Scientist: The target is a DUF4258 domain-containing protein from Bacillota: MLFDIDDIRRALQEDNIQWSGHVLTRMQQREIKVKDVIKCVLSGEIIEYYSSDYPFPSCLIAGRCDNDKVLHVVCSLGEGNVWMITAYYPNTNEWLEDFKTRRR

The starting antibody, numbered sequentially along each chain, is: VH: QVQLVQSGAEVKETGESLNISCKVSGNIYEMDSTSWVRQMPGNGLEWMGRIFIGLGKSNYRPSFQGHVTISADKSTSTAYLQWRSLKASDTAMYYCARSDSGGDNVGGYDDALDIWGQGTMVTVSS VL: EIVMTQSPLTLPVTPGAPASISCRSSQSLIRYDGDNYLDWYLQKPGQSPQLLIYLASNRASGVPDRFSGSGSGTDFTLKISRVEAEDVGVYYCMQTLKSFDFGQGTRLEIK

Predicted starting complex, target first:
Amino acid sequence: MLFDIDDIRRALQEDNIQWSGHVLTRMQQREIKVKDVIKCVLSGEIIEYYSSDYPFPSCLIAGRCDNDKVLHVVCSLGEGNVWMITAYYPNTNEWLEDFKTRRR
Amino acid sequence: QVQLVQSGAEVKETGESLNISCKVSGNIYEMDSTSWVRQMPGNGLEWMGRIFIGLGKSNYRPSFQGHVTISADKSTSTAYLQWRSLKASDTAMYYCARSDSGGDNVGGYDDALDIWGQGTMVTVSS
Amino acid sequence: EIVMTQSPLTLPVTPGAPASISCRSSQSLIRYDGDNYLDWYLQKPGQSPQLLIYLASNRASGVPDRFSGSGSGTDFTLKISRVEAEDVGVYYCMQTLKSFDFGQGTRLEIK
Repeated sequence: MLFDIDDIRRALQEDNIQWSGHVLTRMQQREIKVKDVIKCVLSGEIIEYYSSDYPFPSCLIAGRCDNDKVLHVVCSLGEGNVWMITAYYPNTNEWLEDFKTRRR
Repeated sequence: QVQLVQSGAEVKETGESLNISCKVSGNIYEMDSTSWVRQMPGNGLEWMGRIFIGLGKSNYRPSFQGHVTISADKSTSTAYLQWRSLKASDTAMYYCARSDSGGDNVGGYDDALDIWGQGTMVTVSS
Repeated sequence: EIVMTQSPLTLPVTPGAPASISCRSSQSLIRYDGDNYLDWYLQKPGQSPQLLIYLASNRASGVPDRFSGSGSGTDFTLKISRVEAEDVGVYYCMQTLKSFDFGQGTRLEIK
């Protein structure tokens, strides 16, 4: 385990969060607001780790946003910052109905 | 406008060292990366490795690990490709290319190499 | 490393005719967001490569709409609806899921 959700939340509370144009573009295309991403991180849980991601390891957080939908947020933790990588609404083609377990 | 400007063509002998450069105009976002791509004469494109100039972190295709060094000068927004001892097989065109994390460009191309330098021809005589 | 295999390696085309280039990856290029991390590049004679298509199907800025990308998972296709003389060059697919790997290239020629 590289880090936990509390490490991410601590960086968020310290305003050490970085948004890329990539994540902002995907959020706009998917009609996801910054507040939905923040709510997902603050109330959700890490469901996968990507320890080989470069330059920093990343994780997938599943949490609920204001419209009671499950949101997936990918971010990494490195050099004192949380780096927002992408956000999307998961689908049942890839995930079971809990949106936390991959379909096989 | 973002541009990548590479250093000029090089004619070297085997065993010599070489450092070629790629200057990135504009601000560097920490998750922006600069890749080096080799094209040997008459051959296709080959990704060598990359550096995140803002972070100073680099990674390599395994076949190039230990043969070249990719580094950067953050203050000048310049990436470097370096050889300690050139081989004749290093004769090639070398491109740098940028992956835009989208820090200052909404709608950036996710990890795509969207801006390329003009190329640096390196000729190594035996 | 992900092996990227293009076909054909050389594609002679009559001007105005459609063209189709295939790219296969040794593993799925679908990431956690459901997108396919596959780009297409064109290198015109004597020029640097240029981005045509990103995320399998999105045209880069300034790329004519006669270029289109499709496919998912391990099989991808670049199509040119009507080939023009300026389209001559070598086309590369590239995976962007785990670092980068190029395909070997497809040389498009006017016959």

Colleague: Every structure and outcome here is a computed prediction, not a measurement.

Scientist: Are VH E30P, L55F and Y109D with VL K98Q neutral for binding?

Colleague: No, they're predicted to help, and all four carry forward. In CDR-H2, Phe55 keeps leucine's contacts with target Pro55, Phe56 and Trp83 and adds Glu79; a ring probably suits this largely aromatic patch. In CDR-H3, Asp109 forms salt bridges with target Arg26 and Arg30, where tyrosine had no lasting contact. VH Pro30 meets target Trp83 as glutamate did, and VL position 98 stays clear.

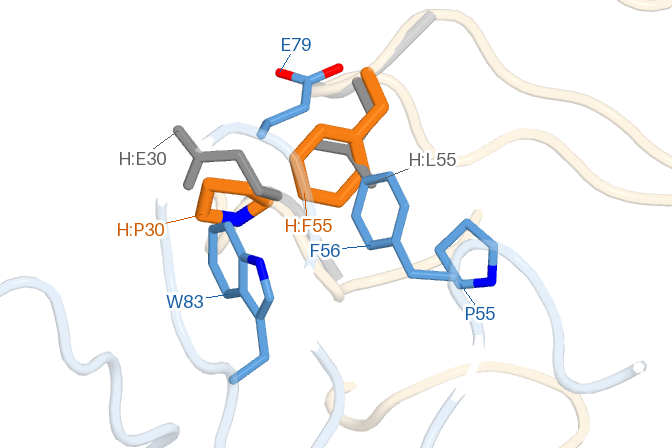
VH L55F and E30P beside target Pro55, Phe56, Glu79 and Trp83, with old side chains gray, new ones orange and target residues blue. The close-ups each come from a single predicted structure, whose polar contacts are dashed; the text counts only contacts that most of the models share.

Scientist: Do VH S101Q and V106N damage binding?

Colleague: They don't; predicted binding improves, and both are kept. In CDR-H3, serine only grazed target His22, whereas the longer Gln101 rests against His22 and Ile85 and hydrogen-bonds to Ser20 and the Ile85 backbone. Asn106 keeps valine's contacts and adds a hydrogen bond to target Asp53. Either amide could be responsible.

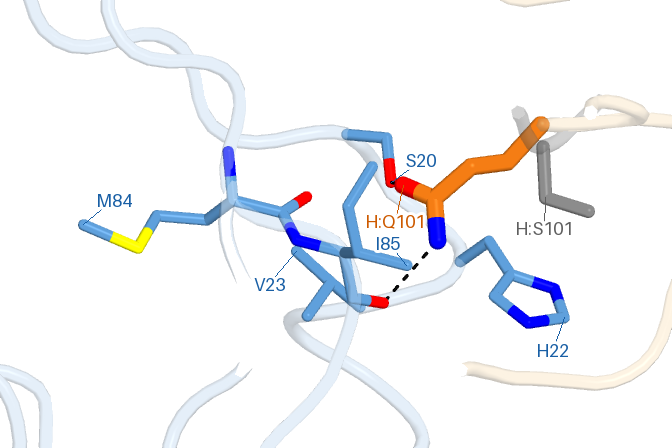
VH S101Q with target Ser20, His22 and Ile85.

Scientist: Would VH F55M with D104T outcompete the best design so far?

Colleague: No, it's predicted to lose badly. Flexible Met55 keeps the hydrophobic contacts but drops target Glu79. Thr104 trades a backbone-to-backbone hydrogen bond with target Tyr54 for a bond to Asp53, possibly unsettling CDR-H3.

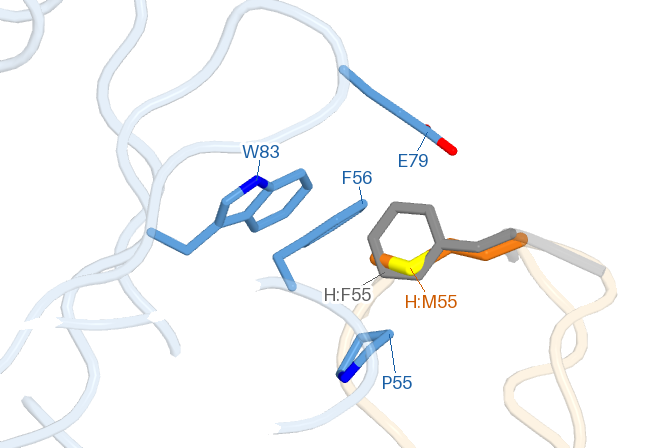
VH F55M with target Pro55, Phe56, Glu79 and Trp83.

Scientist: Are VH Y29T and F52A neutral?

Colleague: Yes, about neutral in the predictions, and neither is kept. In CDR-H1, Thr29 gives up target Trp19, Ser20 and Trp83. Ala52 loses the ring against target Tyr54 and Pro55, but its backbone bonds to Tyr54. New contacts from VH Arg50 and Lys57 may compensate.

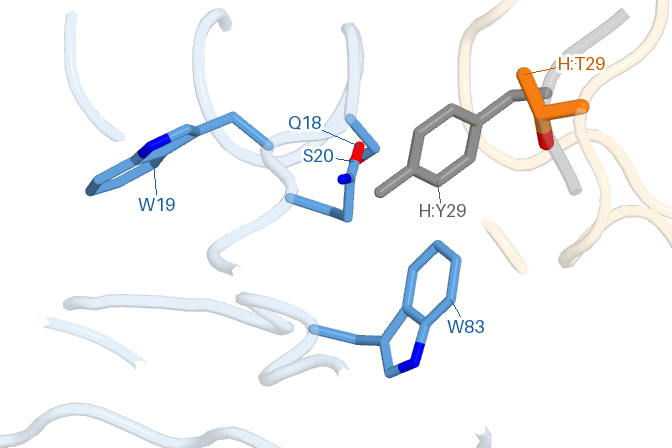
VH Y29T with target Trp19, Ser20 and Trp83.

Scientist: Do VH F55Y and Q101L damage binding?

Colleague: They do, severely, in the predictions. No reliable bound arrangement emerges, so explanations are tentative. Leucine cannot make Gln101's side-chain hydrogen bonds, and tyrosine's hydroxyl may fit poorly where Phe55 sat.

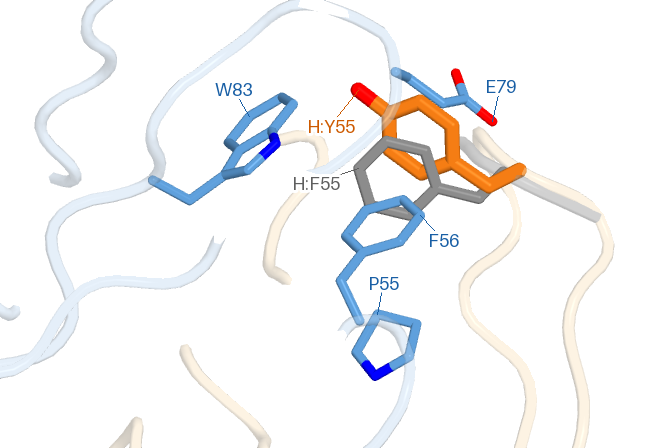
VH F55Y, laid onto the earlier pose, with target Pro55, Phe56, Glu79 and Trp83.

Scientist: Would reverting VH F55L and Q101S outcompete the best design so far?

Colleague: No, it would be expected to lose. Leu55 misses target Glu79 and Trp83, while Ser101 merely brushes target Ser20 and His22, without glutamine's hydrogen bonds. Both side chains seem too short.

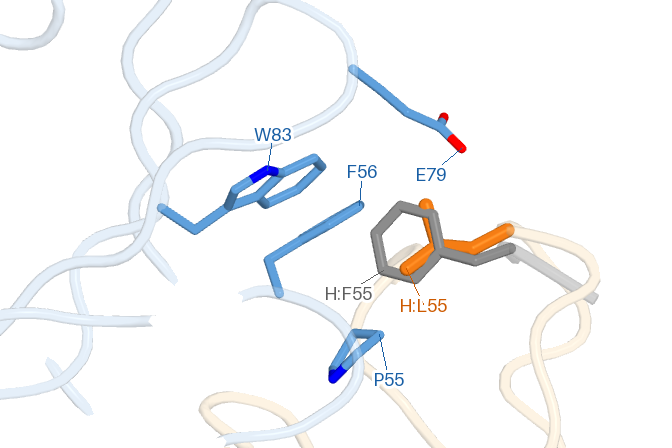
VH F55L with target Pro55, Phe56, Glu79 and Trp83.

Scientist: Are VH D111P and VL R31K neutral?

Colleague: No, they're predicted to be beneficial, and both carry forward. Neither position holds the target before or after. Elsewhere, VH Tyr29 reaches target Gln18, and VH Lys57 and Asp100 bond to the backbones of target Pro55 and His22, respectively. Proline might stiffen CDR-H3 helpfully.

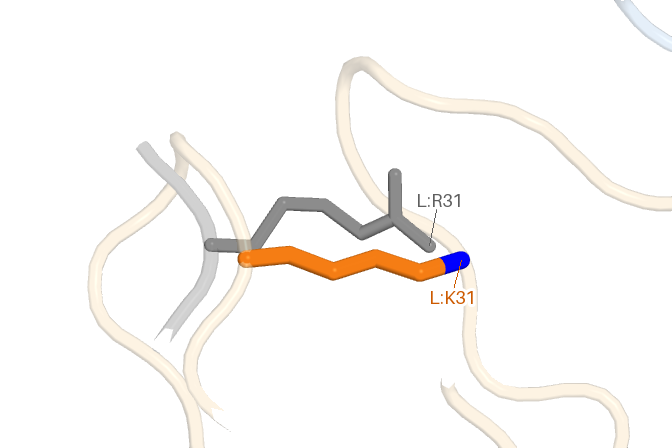
VL R31K, with no target residue close enough to draw.

Scientist: Does VH Y29E with VL D33L, L55Y and N58D damage binding?

Colleague: It does; predicted binding suffers. In CDR-L1, uncharged Leu33 keeps target Tyr88 but forfeits the salt bridge to Arg30. In CDR-L2, Tyr55 loses leucine's contact with target Arg26, and position 58 stays clear. VH Glu29 retains only target Ser20, though threonine's tolerance there suggests the VL changes may matter more.

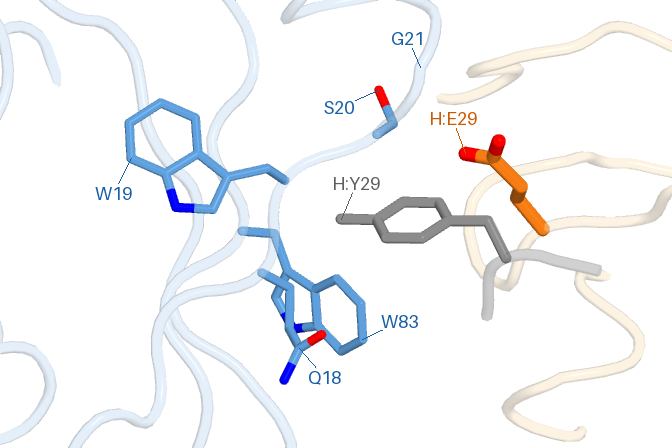
VH Y29E with target Gln18, Trp19, Ser20 and Trp83.

Scientist: Would VH G103D with N105R outcompete the best design so far?

Colleague: No, it's predicted to lose. Position 103 goes from skimming target Tyr54 and Pro55 to skimming His22, and Arg105 loses asparagine's contact with target Ile85. VH Asp104 and Asn106 each lose a hydrogen bond, suggesting the loop accommodates these larger, charged residues poorly.

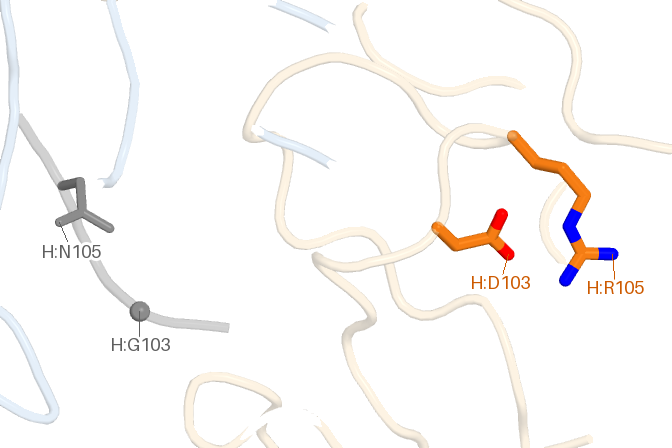
VH N105R and G103D, with the old binder laid onto the new pose and no target residue close enough to draw.

Scientist: Are VH Y29F and G103A with VL D35G and L55K neutral?

Colleague: No, they're computed to be detrimental. VL Gly35 abandons the salt bridges to target Arg26 and Arg30, and VL Lys55 puts positive charge near Arg30. VH Phe29 loses target Gln18, while VH Ala103, like glycine, makes only glancing contact.

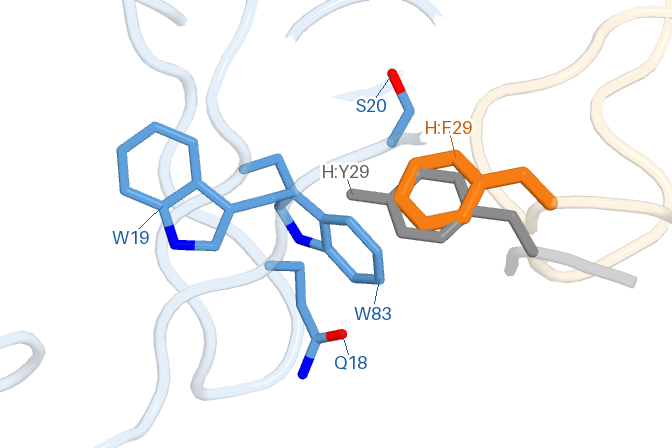
VH Y29F with target Gln18, Trp19, Ser20 and Trp83.

Scientist: Do VH N105D and VL L55K damage binding?

Colleague: They don't; predicted binding is about level, and neither is kept. VH Asp105 moves from target Ile85 to Asp53. VL Lys55 again approaches target Arg30, but VH Asp109 regains a salt bridge there, perhaps offsetting the repulsion. So lysine alone probably doesn't explain the previous loss.

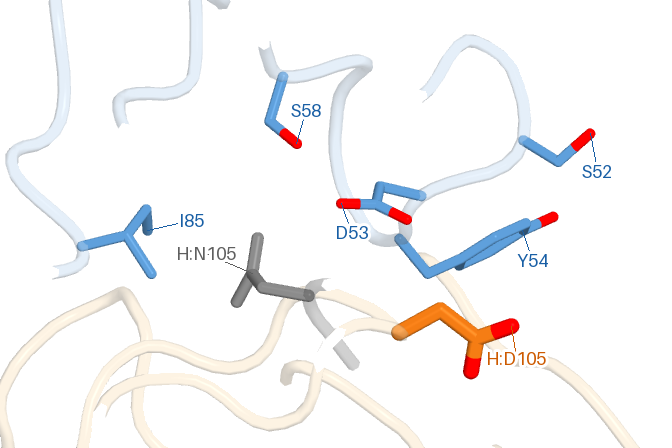
VH N105D with target Asp53, Tyr54 and Ile85.

Scientist: Would VH F55M with D109Q outcompete the best design so far?

Colleague: No, it's predicted to fall far behind, and the antibody shifts position. Met55 again misses target Glu79. Asp109 by now only grazes target His22 and Ile85, and glutamine loses even that. Its negative charge may still have been useful near the target's arginines.

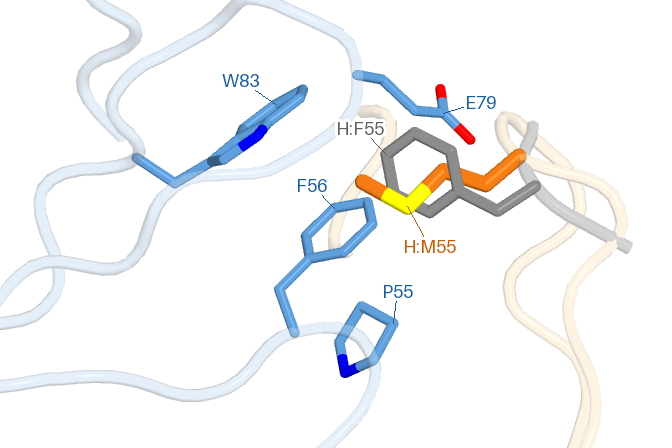
VH F55M with target Pro55, Phe56, Glu79 and Trp83.

Scientist: Are VH M31V, D104Y and G107M with VL D33G neutral?

Colleague: No, they're predicted to be very detrimental. Shorter VH Val31 keeps target Trp83 but loses Pro55 and Phe56. VH Tyr104 loses the backbone bond to target Tyr54, and VH Met107 leaves the surface glycine skimmed, perhaps for lack of room. VL Gly33 loses the salt bridge to target Arg30.

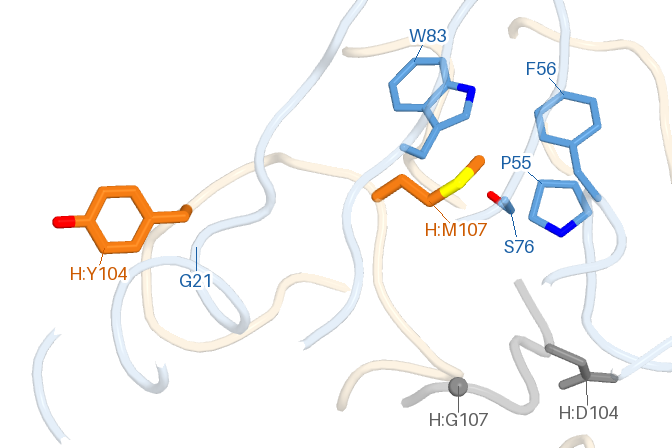
VH G107M and D104Y, with the old binder laid onto the new pose, near target Pro55, Phe56 and Trp83.

Scientist: Do VH F55M, D100G and N106F with VL Y32T damage binding?

Colleague: They do; predicted binding suffers greatly. VH Gly100 loses the bond to target His22's backbone, VH Phe106 loses the side-chain bond to target Asp53, and VH Met55 misses target Glu79. VL Thr32 replaces tyrosine's contact with target Arg102 with hydrogen bonds to Arg102 and Trp95, apparently too little compensation.

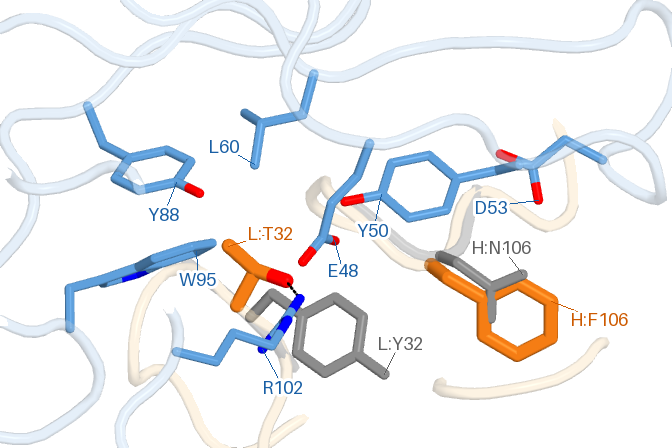
VL Y32T and VH N106F with target Tyr50, Asp53, Trp95 and Arg102.

Scientist: Would VH M31P, F52Y, F55L and D104N outcompete the best design so far?

Colleague: No, the variant is expected to lose heavily. Pro31 drops target Pro55 and Phe56, and Leu55 drops Trp83, thinning coverage of that hydrophobic patch. Even the similarly sized Asn104 loses the backbone bond to target Tyr54. Tyr52 preserves phenylalanine's contacts.

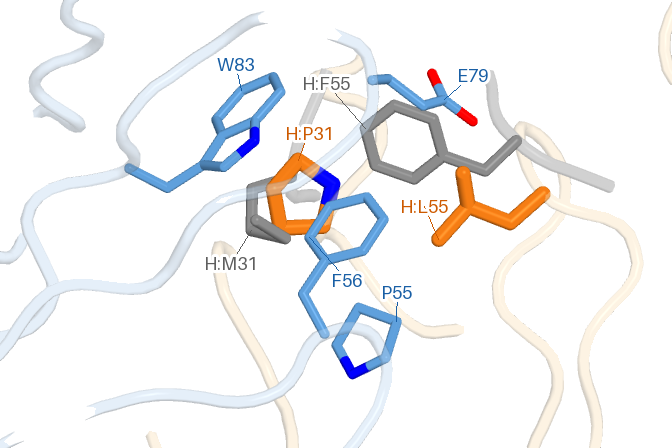
VH F55L and M31P with target Pro55, Phe56, Glu79 and Trp83.

Scientist: Are VH G108R and VL D35W neutral?

Colleague: No, they're predicted to be strongly detrimental, and the antibody sits differently. VL Trp35 loses both arginine salt bridges. VH Gly108 lay lightly against target Ile85 and Thr86; arginine instead grazes Arg26 and Arg30, where like charges probably repel.

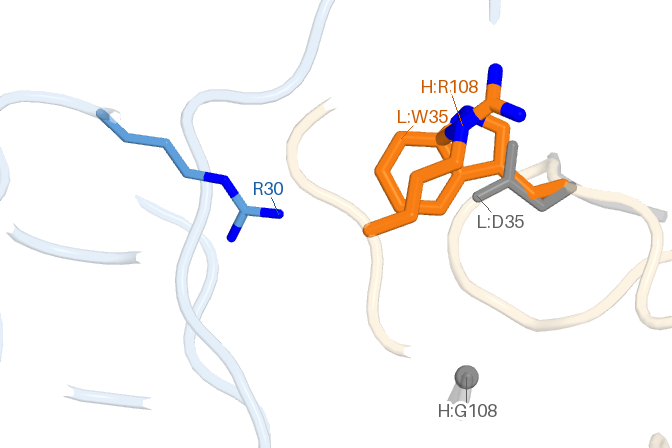
VH G108R and VL D35W, with the old binder laid onto the new pose, near target Arg30.

Scientist: Which design is best overall?

Colleague: The one with VH E30P, L55F, S101Q, V106N, Y109D and D111P plus VL R31K and K98Q. It's predicted to bind far better than the start, with a confidently modelled interface: VH: QVQLVQSGAEVKETGESLNISCKVSGNIYPMDSTSWVRQMPGNGLEWMGRIFIGFGKSNYRPSFQGHVTISADKSTSTAYLQWRSLKASDTAMYYCARSDQGGDNNGGDDPALDIWGQGTMVTVSS VL: EIVMTQSPLTLPVTPGAPASISCRSSQSLIKYDGDNYLDWYLQKPGQSPQLLIYLASNRASGVPDRFSGSGSGTDFTLKISRVEAEDVGVYYCMQTLQSFDFGQGTRLEIK

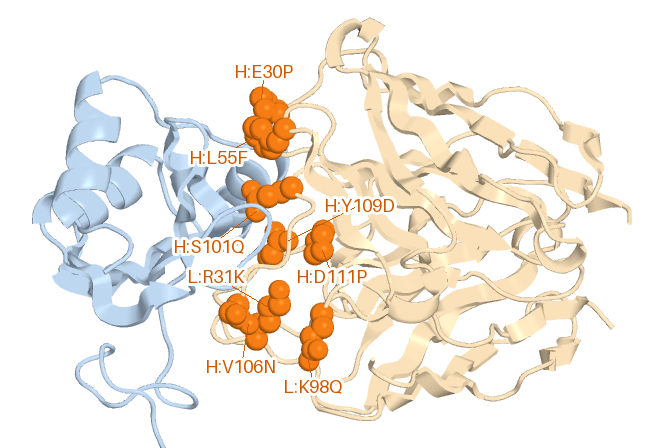
The whole final complex, target pale blue and binder pale orange, with side chains that differ from the start as orange spheres.

Scientist: What does this target want from a binder?

Colleague: Changes always came in groups, so individual preferences are inferences. The predictions favor VH Phe55 and Met31 covering the hydrophobic patch around target Phe56 and Trp83. In CDR-H3, they favor hydrogen-bonding residues: Asp100 for target His22, Gln101 for Ser20 and Ile85, Asp104 for Tyr54's backbone and Asn106 for Asp53. Target Arg26 and Arg30 call for acidic partners, chiefly VL Asp33 and Asp35, perhaps aided by VH Asp109.

The rings at VH 29 and 52 look more negotiable. The predictions argue against replacing VH Phe55, removing those acids, or enlarging the glycines at VH 103, 107 and 108.